User: How does the starting antibody Fv sit on this PhoU domain-containing protein?
Target: MDNELREHRANALLENPLFQEAFDVLKEDLMNRWSNSGSADLQARESIWLAMRLLDRIHGHLTSIIETGHMNKILDEQHPLI
Starting design: VH: QVQLVQSGAEVKKPGSSVKVSCKASGYTFSLYYINWVRQAPGQGLEWMGWIYPSIDFSYYNPKFKGRVTITADKSTSTAYMELSSLRSEDTAVYYCARSFDVGYMHYWGQGTTVTVSS VL: DIVMTQSPDSLAVSLGERATINCRSSQSLYVSLLGNELEWYQQKPGQPPKLLIYKASTRFSGVPDRFSGSGSGTDFTLTISSLQAEDVAVYYCFHDRSGPLTFGGGTKVEIK

This is the structural model for those sequences.
């Protein structure tokens, strides 16, 4: 039950239009700034890359909750039958 | 369930181009990276690049810069990899793989064999 | 580019015994706040690769407990604590630290 509720809430967040918009706006801004940065500014480029990775970590955590729920569901459906 | 289904095998002549498709299903296509990875016969894995479809942003391995183009069509949930100016060394199996981070490729397509021969 | 060097190139291990695979990177894979950006993939003959381990030591969902990852910085290890017949495969390390993402050369694991 707790895993099922966690999966439901994770899906609700990822499917939320404002959540998607927040990620898209931030990701696009970061990627554009990364594209437009000069090769001589390695520290700024590394900081932008880190920010993109931290943003992805939030998304990745929600995805991992869903993926763990899917694996548990598959395993339950594949119980040994006598 | 998450699935990535790739287009069929291709036989190409040197100097031509190939475009491999990767049809995604079972998830919200635009929210995840699609990577392209190839493997020449008897060789290891080689990362080619990724696309983040939500904002249509691609990043390429410099080894392939100028020859590879990675695109996505959100309306059909399909990613594409086009490799131009083909050489015999480009003979390989080409995989697409979904990730939620720039790595972390947890779902893979079945692979597409591209053979470049005269 | 970060170069990933695996050893050994091939490894023969008896069923039920421990298999140890090493991976070394030319630069540290550690990122403050993120940890070690190192992954392990398994590829069985005729199949696409399969994610086993990410962040150097975290098993992906559904991966058996006999697979474990360890190490930090530039030196990493994949351990199969008790080799099973289905573990015959090529194992690749992979980094997503920065720049172009690269795989190690692979380690073929066979039954002795």
């Amino acid at each position: 039950m707790d895993n099922e509720l966690r999966e439901h809430r994770a899906n609700a967040l990822l499917e939320n239009p404002l959540f998607q918009e927040a990620f898209d706006v931030l990701k696009e801004d970061l990627m554009n700034r990364w594209s437009n940065s000069g090769s001589a500014d390695l520290q700024a480029r590394e900081s932008i890359w880190l920010a993109m990775r931290l943003l992805d970590r939030i998304h990745g955590h929600l995805t991992s909750i869903i993926e763990t729920g899917h694996m548990n569901k598959i395993l339950d459906e594949q119980h040994p039958l006598i | 369930q998450v699935q990535l289904v790739q287009s069929g095998a291709e036989v190409k002549k040197p100097g031509s181009s190939v475009k491999v498709s990767c049809k995604a299903s079972g998830y919200t296509f635009s929210l995840y990276y699609i990577n392209w990875v190839r493997q020449a016969p008897g060789q290891g894995l080689e990362w080619m690049g990724w696309i983040y479809p939500s904002i249509d942003f691609s990043y390429y391995n410099p080894k392939f810069k100028g020859r590879v183009t990675i695109t996505a069509d959100k309306s059909t949930s399909t990613a594409y990899m086009e490799l131009s100016s083909l050489r015999s060394e480009d003979t390989a199996v080409y995989y697409c793989a979904r990730s939620f981070d720039v790595g972390y490729m947890h779902y893979w397509g079945q692979g597409t064999t591209v053979t470049v021969s005269s | 580019d970060i170069v990933m060097t695996q050893s050994p190139d091939s490894l023969a291990v008896s069923l039920g015994e421990r298999a140890t695979i090493n991976c070394r990177s030319s630069q540290s894979l550690y990122v403050s706040l993120l940890g070690n950006e190192l992954e392990w993939y398994q590829q069985k003959p005729g199949q696409p690769p399969k994610l086993l381990i990410y962040k150097a030591s975290t098993r992906f969902s559904g991966v058996p407990d006999r697979f474990s990852g360890s190490g930090s910085g530039t030196d990493f290890t994949l351990t199969i604590s008790s080799l099973q017949a289905e573990d015959v495969a090529v194992y690749y390390c992979f980094h997503d630290r920065s720049g172009p993402l690269t795989f190690g050369g692979g380690t073929k694991v066979e039954i002795k």

Reply: All structures and outcomes here are computed, not measured. Numbering is sequential along each chain; binder residues are marked heavy or light, and the rest are the target's.

The antibody lies across a largely helical surface. Heavy CDR-H2 covers the target's Asp24 to Ser35, while heavy Tyr33 hydrogen-bonds to Lys27 and Asp56. Heavy Asp101, light Glu37 and light Asp96 form salt bridges with Arg53, and light Glu37 also reaches Arg57. Toward the edges, heavy Arg98 pairs with Glu67 and light Arg97 with Glu46. This design is the first reference.

User: What does heavy I55Y with light S61G/R97K do?

Reply: The mutant ranks lower and cannot be placed reliably, so its contacts are unknown. Tyrosine may crowd the space heavy Ile55 fills between Asp24 and Met31, and lysine may not reproduce light Arg97's bridge to Glu46.

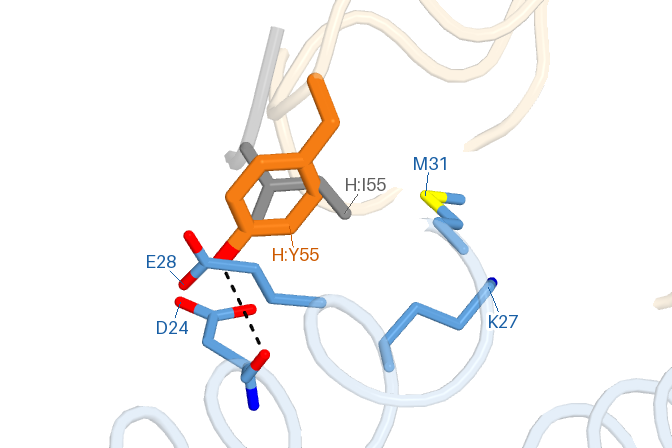
Heavy I55Y beside Asp24, Lys27, Glu28 and Met31, with the old side chain gray, the new orange and target residues blue. In every panel, a dashed line is a polar contact in that particular model; the text goes by what most predictions agree on, which may be fewer bonds.

User: And heavy S54L/F100N with light S32Y?

Reply: It is far less likely to bind, by the model, and its pose is uncertain. It gives up heavy Ser54's hydroxyl near Asp24 and heavy Phe100's ring against Gly60 and Thr63, but the cause cannot be isolated.

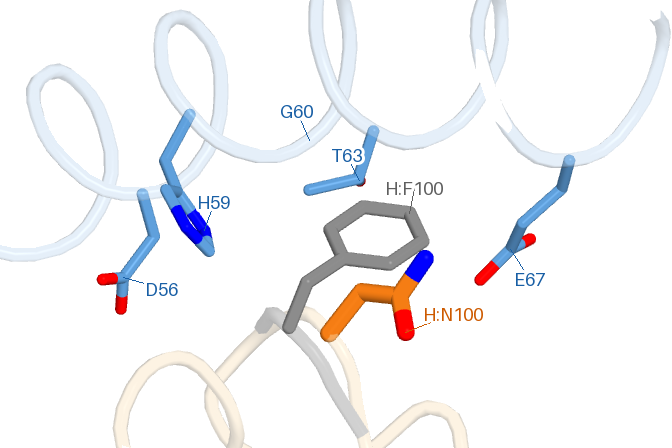
Heavy F100N near His59, Gly60 and Thr63.

User: What about light V31L?

Reply: The modelled interface improves, making this the reference. In CDR-L1, valine only grazes Leu50, whereas leucine reaches Trp49, Leu50 and Arg53. This single change earns the credit, probably by filling a largely hydrophobic gap.

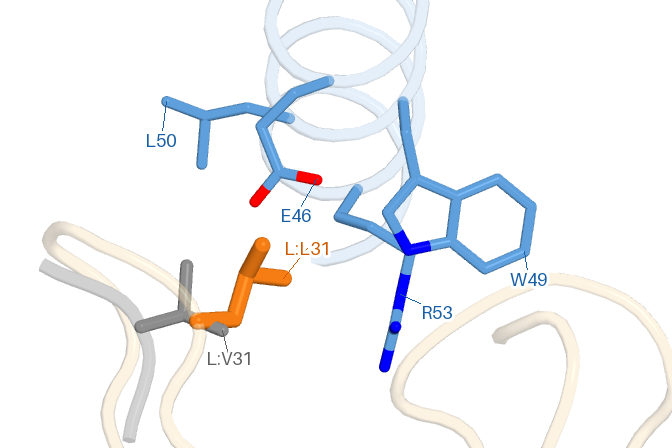
Light V31L near Trp49, Leu50 and Arg53.

User: How does heavy Y33H/Y104I/Y107K fare?

Reply: Predicted affinity is far lower. Heavy His33 hydrogen-bonds to Lys27 but lacks tyrosine's contacts with Met31 and Asp56. In CDR-H3, the tyrosine hydrogen bonds to Arg57 and Glu67 vanish, and heavy Lys107 finds no lasting partner despite its charge.

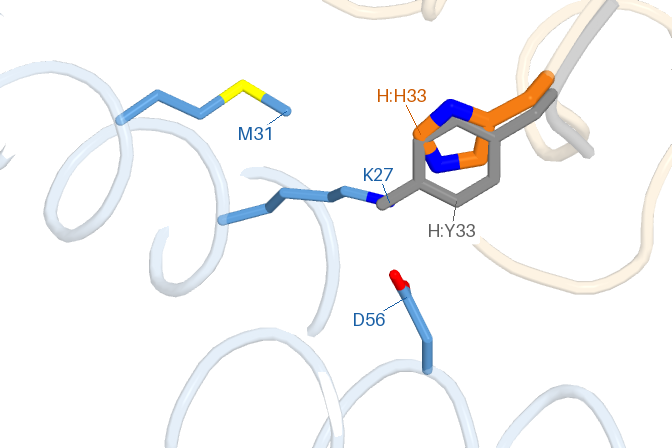
Heavy Y33H near Lys27, Met31 and Asp56.

User: Heavy Y32F with light F60Y/S98E?

Reply: It ranks about the same, so the reference stays. Heavy Phe32 loses a hydrogen bond to Thr63 but rests against it and His59, while light Tyr60 gains one to Glu67. These may offset each other.

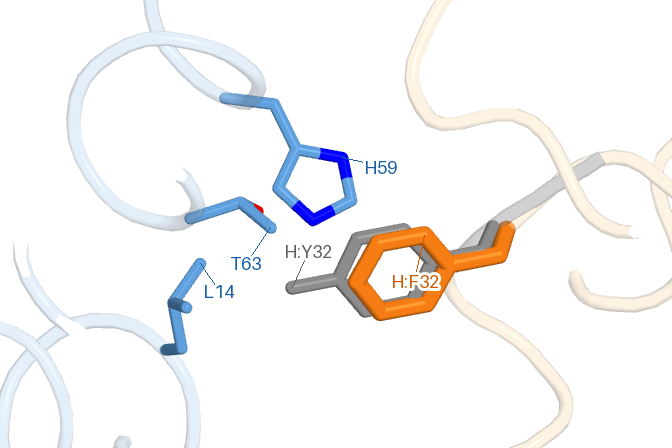
Heavy Y32F beside His59 and Thr63.

User: What happens with heavy Y33D/Y52L/Y107H?

Reply: The mutant ranks far lower, with no dependable pose. The replaced tyrosines touch Lys27, Met31, Asp56 and Glu67 between them, and heavy Asp33 could also repel the target's Asp56.

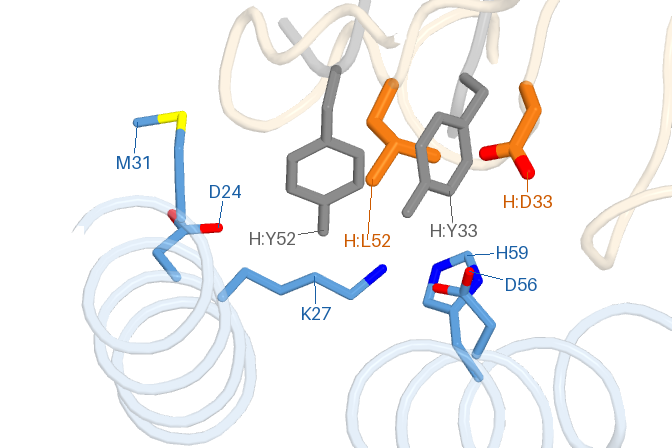
Heavy Y33D/Y52L near Lys27, Met31 and Asp56.

User: And heavy I55V with light D96Y/S98N?

Reply: Predicted affinity is essentially unchanged, and the reference stands. Heavy Val55 keeps only Asp24 and Glu28. Light Tyr96 lies against Arg53 in place of a salt bridge, perhaps tolerable because other acidic side chains remain nearby.

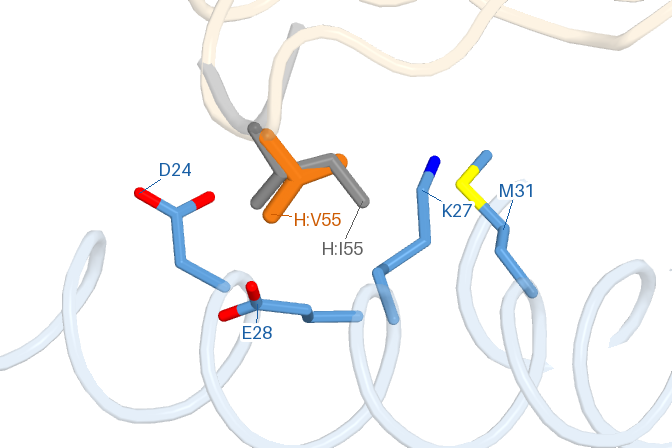
Heavy I55V near Asp24, Lys27, Glu28 and Met31.

User: What about heavy F57A/Y104Q with light S61V?

Reply: The modelled interface deteriorates. Light Val61 meets Glu67 and Met71, but heavy Gln104 loses the hydrogen bond to Arg57 and heavy Ala57 no longer reaches Ser35. Heavy Tyr33 and Tyr52 also leave Met31, suggesting looser packing.

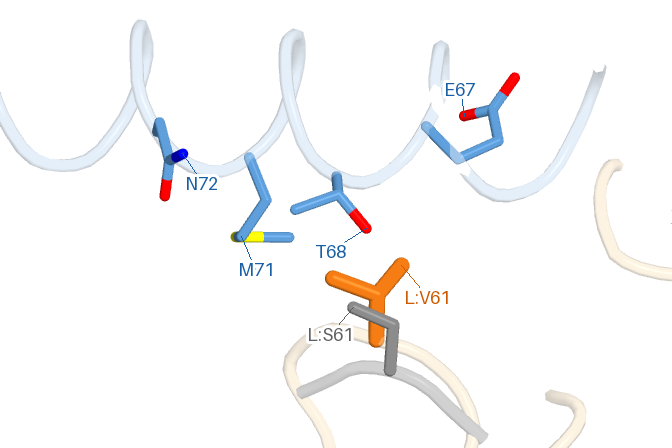
Light S61V near Glu67, Thr68 and Met71.

User: Light L33I/L34W/S61F?

Reply: It ranks level with the reference and is not kept. Light Trp34 retains Arg53, Leu54 and Arg57 but loses Leu50, while light Phe61 settles against Thr68 and Met71. The extra bulk brings no apparent net gain.

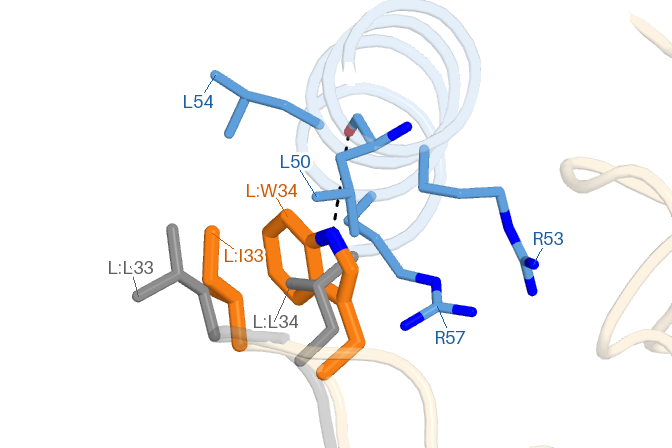
Light L33I/L34W near Leu50, Arg53, Leu54 and Arg57.

User: How does heavy L31R/I55V/F100Y do?

Reply: Predicted affinity is higher, and it becomes the reference. In CDR-H1, heavy Arg31 keeps Gln20, drops Leu14 and forms a salt bridge with Asp24. Heavy Tyr100 adds Thr63 to its Gly60 contact, and heavy Val55 touches Lys27, Glu28 and Met31. The charge pair is a plausible contributor, though not isolated.

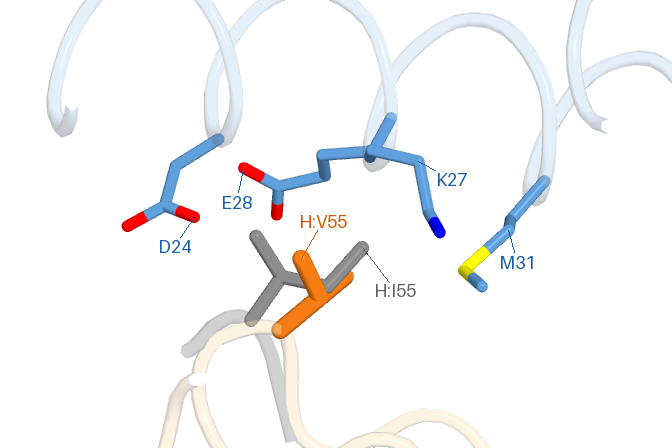
Heavy I55V beside Asp24, Lys27, Glu28 and Met31.

User: Heavy D101E with light L31N/E37D?

Reply: This mutant is less likely to bind, by the model. Heavy Glu101 now bridges only Arg57 and light Asp37 only Arg53, where each originally bridges both, so length seems to matter alongside charge. Light Asn31 also loses Trp49 and Arg53.

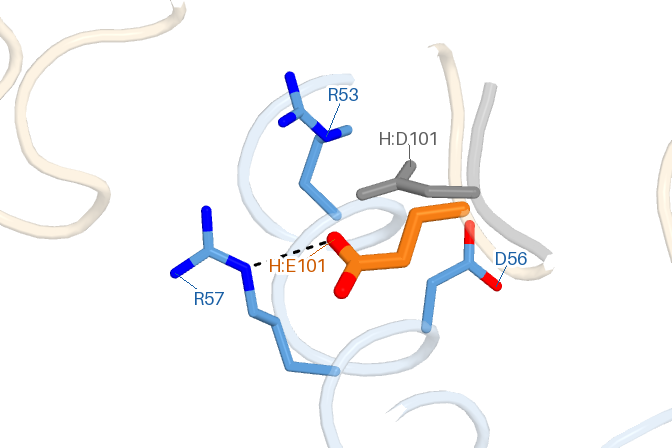
Heavy D101E near Arg53, Asp56 and Arg57.

User: And heavy Y104R with light L34I/K55R?

Reply: The modelled interface deteriorates sharply. Light Ile34 loses Leu50 and Arg57, light Arg55 presses a like charge against Arg57, and heavy Asp101's bridge to Arg57 disappears. Heavy Arg104 finds no stable partner. Added positive charge probably suits this basic patch poorly.

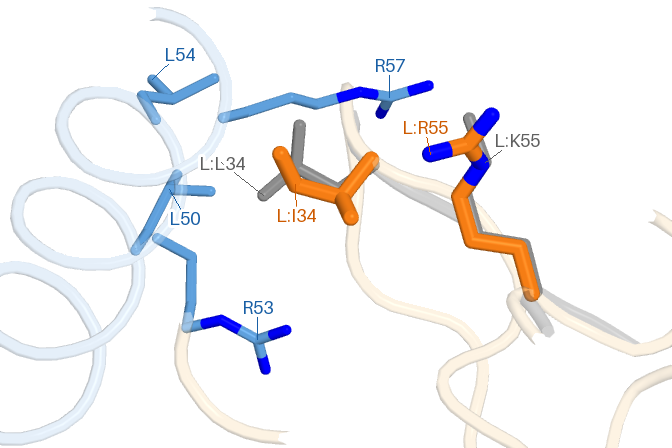
Light L34I/K55R near Leu50, Arg53, Leu54 and Arg57.

User: What about heavy R31L/Y100F with light R97Y?

Reply: It ranks far lower. The heavy reversions lose the Asp24 salt bridge and a Thr63 contact. Light Tyr97 keeps the backbone hydrogen bond to Trp49 but cannot form a salt bridge with Glu46. Losing both charge pairs may explain the drop.

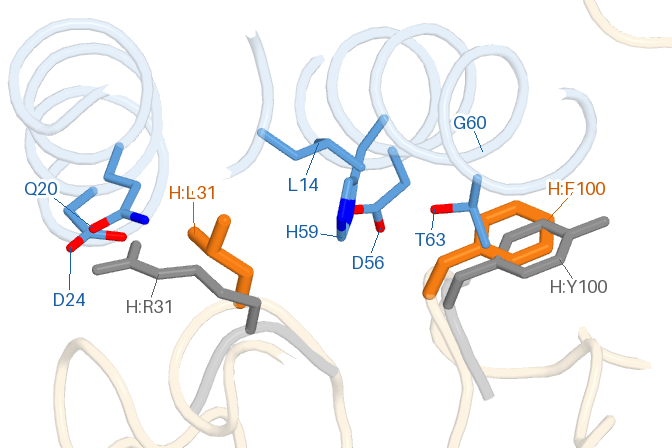
Heavy R31L/Y100F near Gln20, Asp24, Gly60 and Thr63.

User: Heavy Y104L/H106D with light S98N?

Reply: Predicted affinity is lower. These positions hardly touch the target in the reference, so contacts explain little, although heavy Asp106 puts negative charge where histidine brushes Glu67.

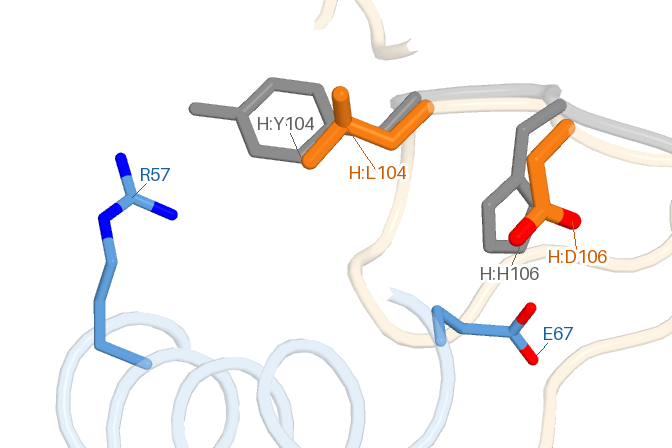
Heavy Y104L/H106D near Arg57 and Glu67.

User: How about heavy Y59F/D101G with light S32N?

Reply: The mutant ranks lower. Heavy Phe59 keeps Trp34 and light Asn32 still just skims Leu50. Heavy Gly101, however, forfeits the salt bridges to Arg53 and Arg57, the likeliest cause.

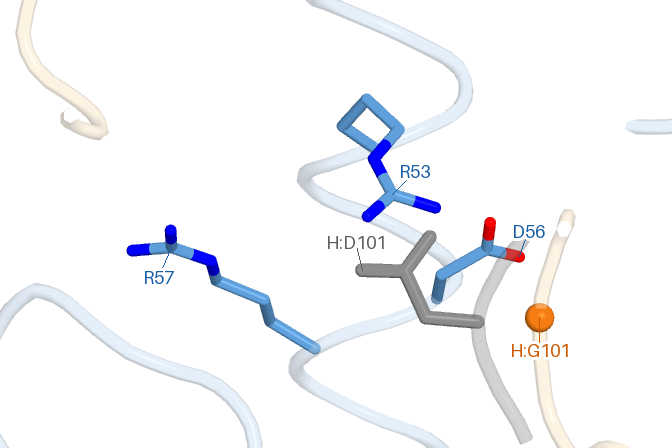
Heavy D101G near Arg53, Asp56 and Arg57.

User: And heavy R31V/Y33Q/D101A?

Reply: It is less likely to bind, by the model. Salt bridges to Asp24, Arg53 and Arg57 go, and heavy Gln33 keeps Lys27 but loses Met31 and Asp56. New contacts from heavy Val31 and Tyr52 apparently cannot compensate.

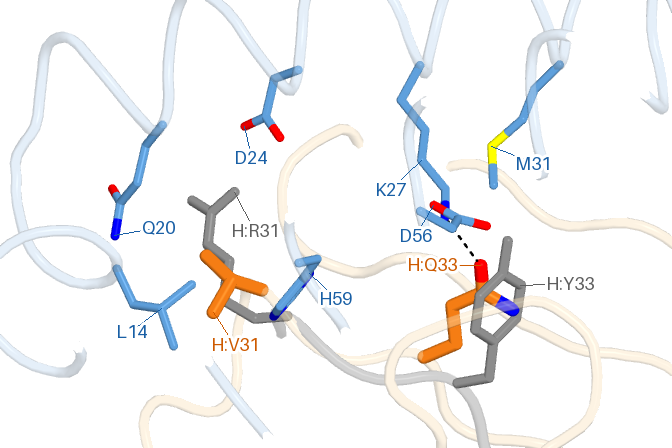
Heavy R31V/Y33Q near Asp24, Lys27, Met31 and Asp56.

User: What does heavy S54G/F57L/M105I do?

Reply: The modelled interface improves, giving a new reference. Heavy Gly54 gives up a hydrogen bond to Asp24, and heavy Tyr52 makes one instead. Heavy Leu57 trades Trp34 and Ser35 for Glu28, keeping Met31, while heavy Trp50 shifts from Met31 to Trp49. Heavy Ile105 makes no persistent target contact. The gain may reflect repacking, with no single change isolated.

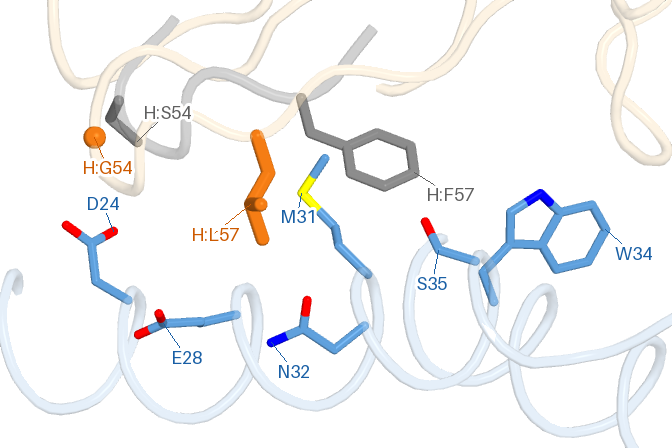
Heavy S54G/F57L near Asp24, Glu28, Met31 and Trp34.

User: Which design ranks highest overall?

Reply: That mutant, which ranks far higher than the start and has a confidently predicted interface. It carries heavy L31R/S54G/I55V/F57L/F100Y/M105I and light V31L.
Final design: VH: QVQLVQSGAEVKKPGSSVKVSCKASGYTFSRYYINWVRQAPGQGLEWMGWIYPGVDLSYYNPKFKGRVTITADKSTSTAYMELSSLRSEDTAVYYCARSYDVGYIHYWGQGTTVTVSS VL: DIVMTQSPDSLAVSLGERATINCRSSQSLYLSLLGNELEWYQQKPGQPPKLLIYKASTRFSGVPDRFSGSGSGTDFTLTISSLQAEDVAVYYCFHDRSGPLTFGGGTKVEIK

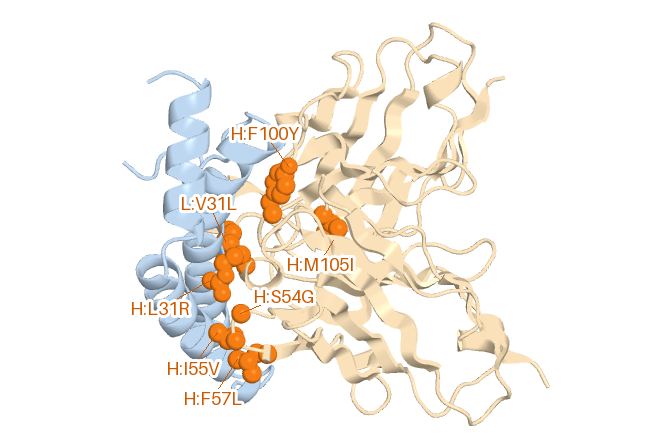
The final complex, target pale blue and binder pale orange, with side chains that differ from the start as orange spheres.

User: What does this target want from a binder?

Reply: The predictions favor acidic side chains of the right length at Arg53 and Arg57, namely heavy Asp101 and light Glu37, and arginines at heavy 31, heavy 98 and light 97 facing Asp24, Glu67 and Glu46. They favor leucines at light 31 and 34 over the patch from Trp49 to Leu54, the gain at light 31 being the only one isolated. Tyrosines at heavy 33, 52 and 107 combine packing with hydrogen bonds, while rings at heavy 32 and 100 cover Thr63. Modest aliphatic side chains suit heavy 55 and 57.

With the caution that these changes come in combinations, the predictions argue against replacing heavy Tyr33, Asp101 or Tyr104, giving up the arginine salt bridges, making light 31 polar, or adding positive charge near the target's Arg57.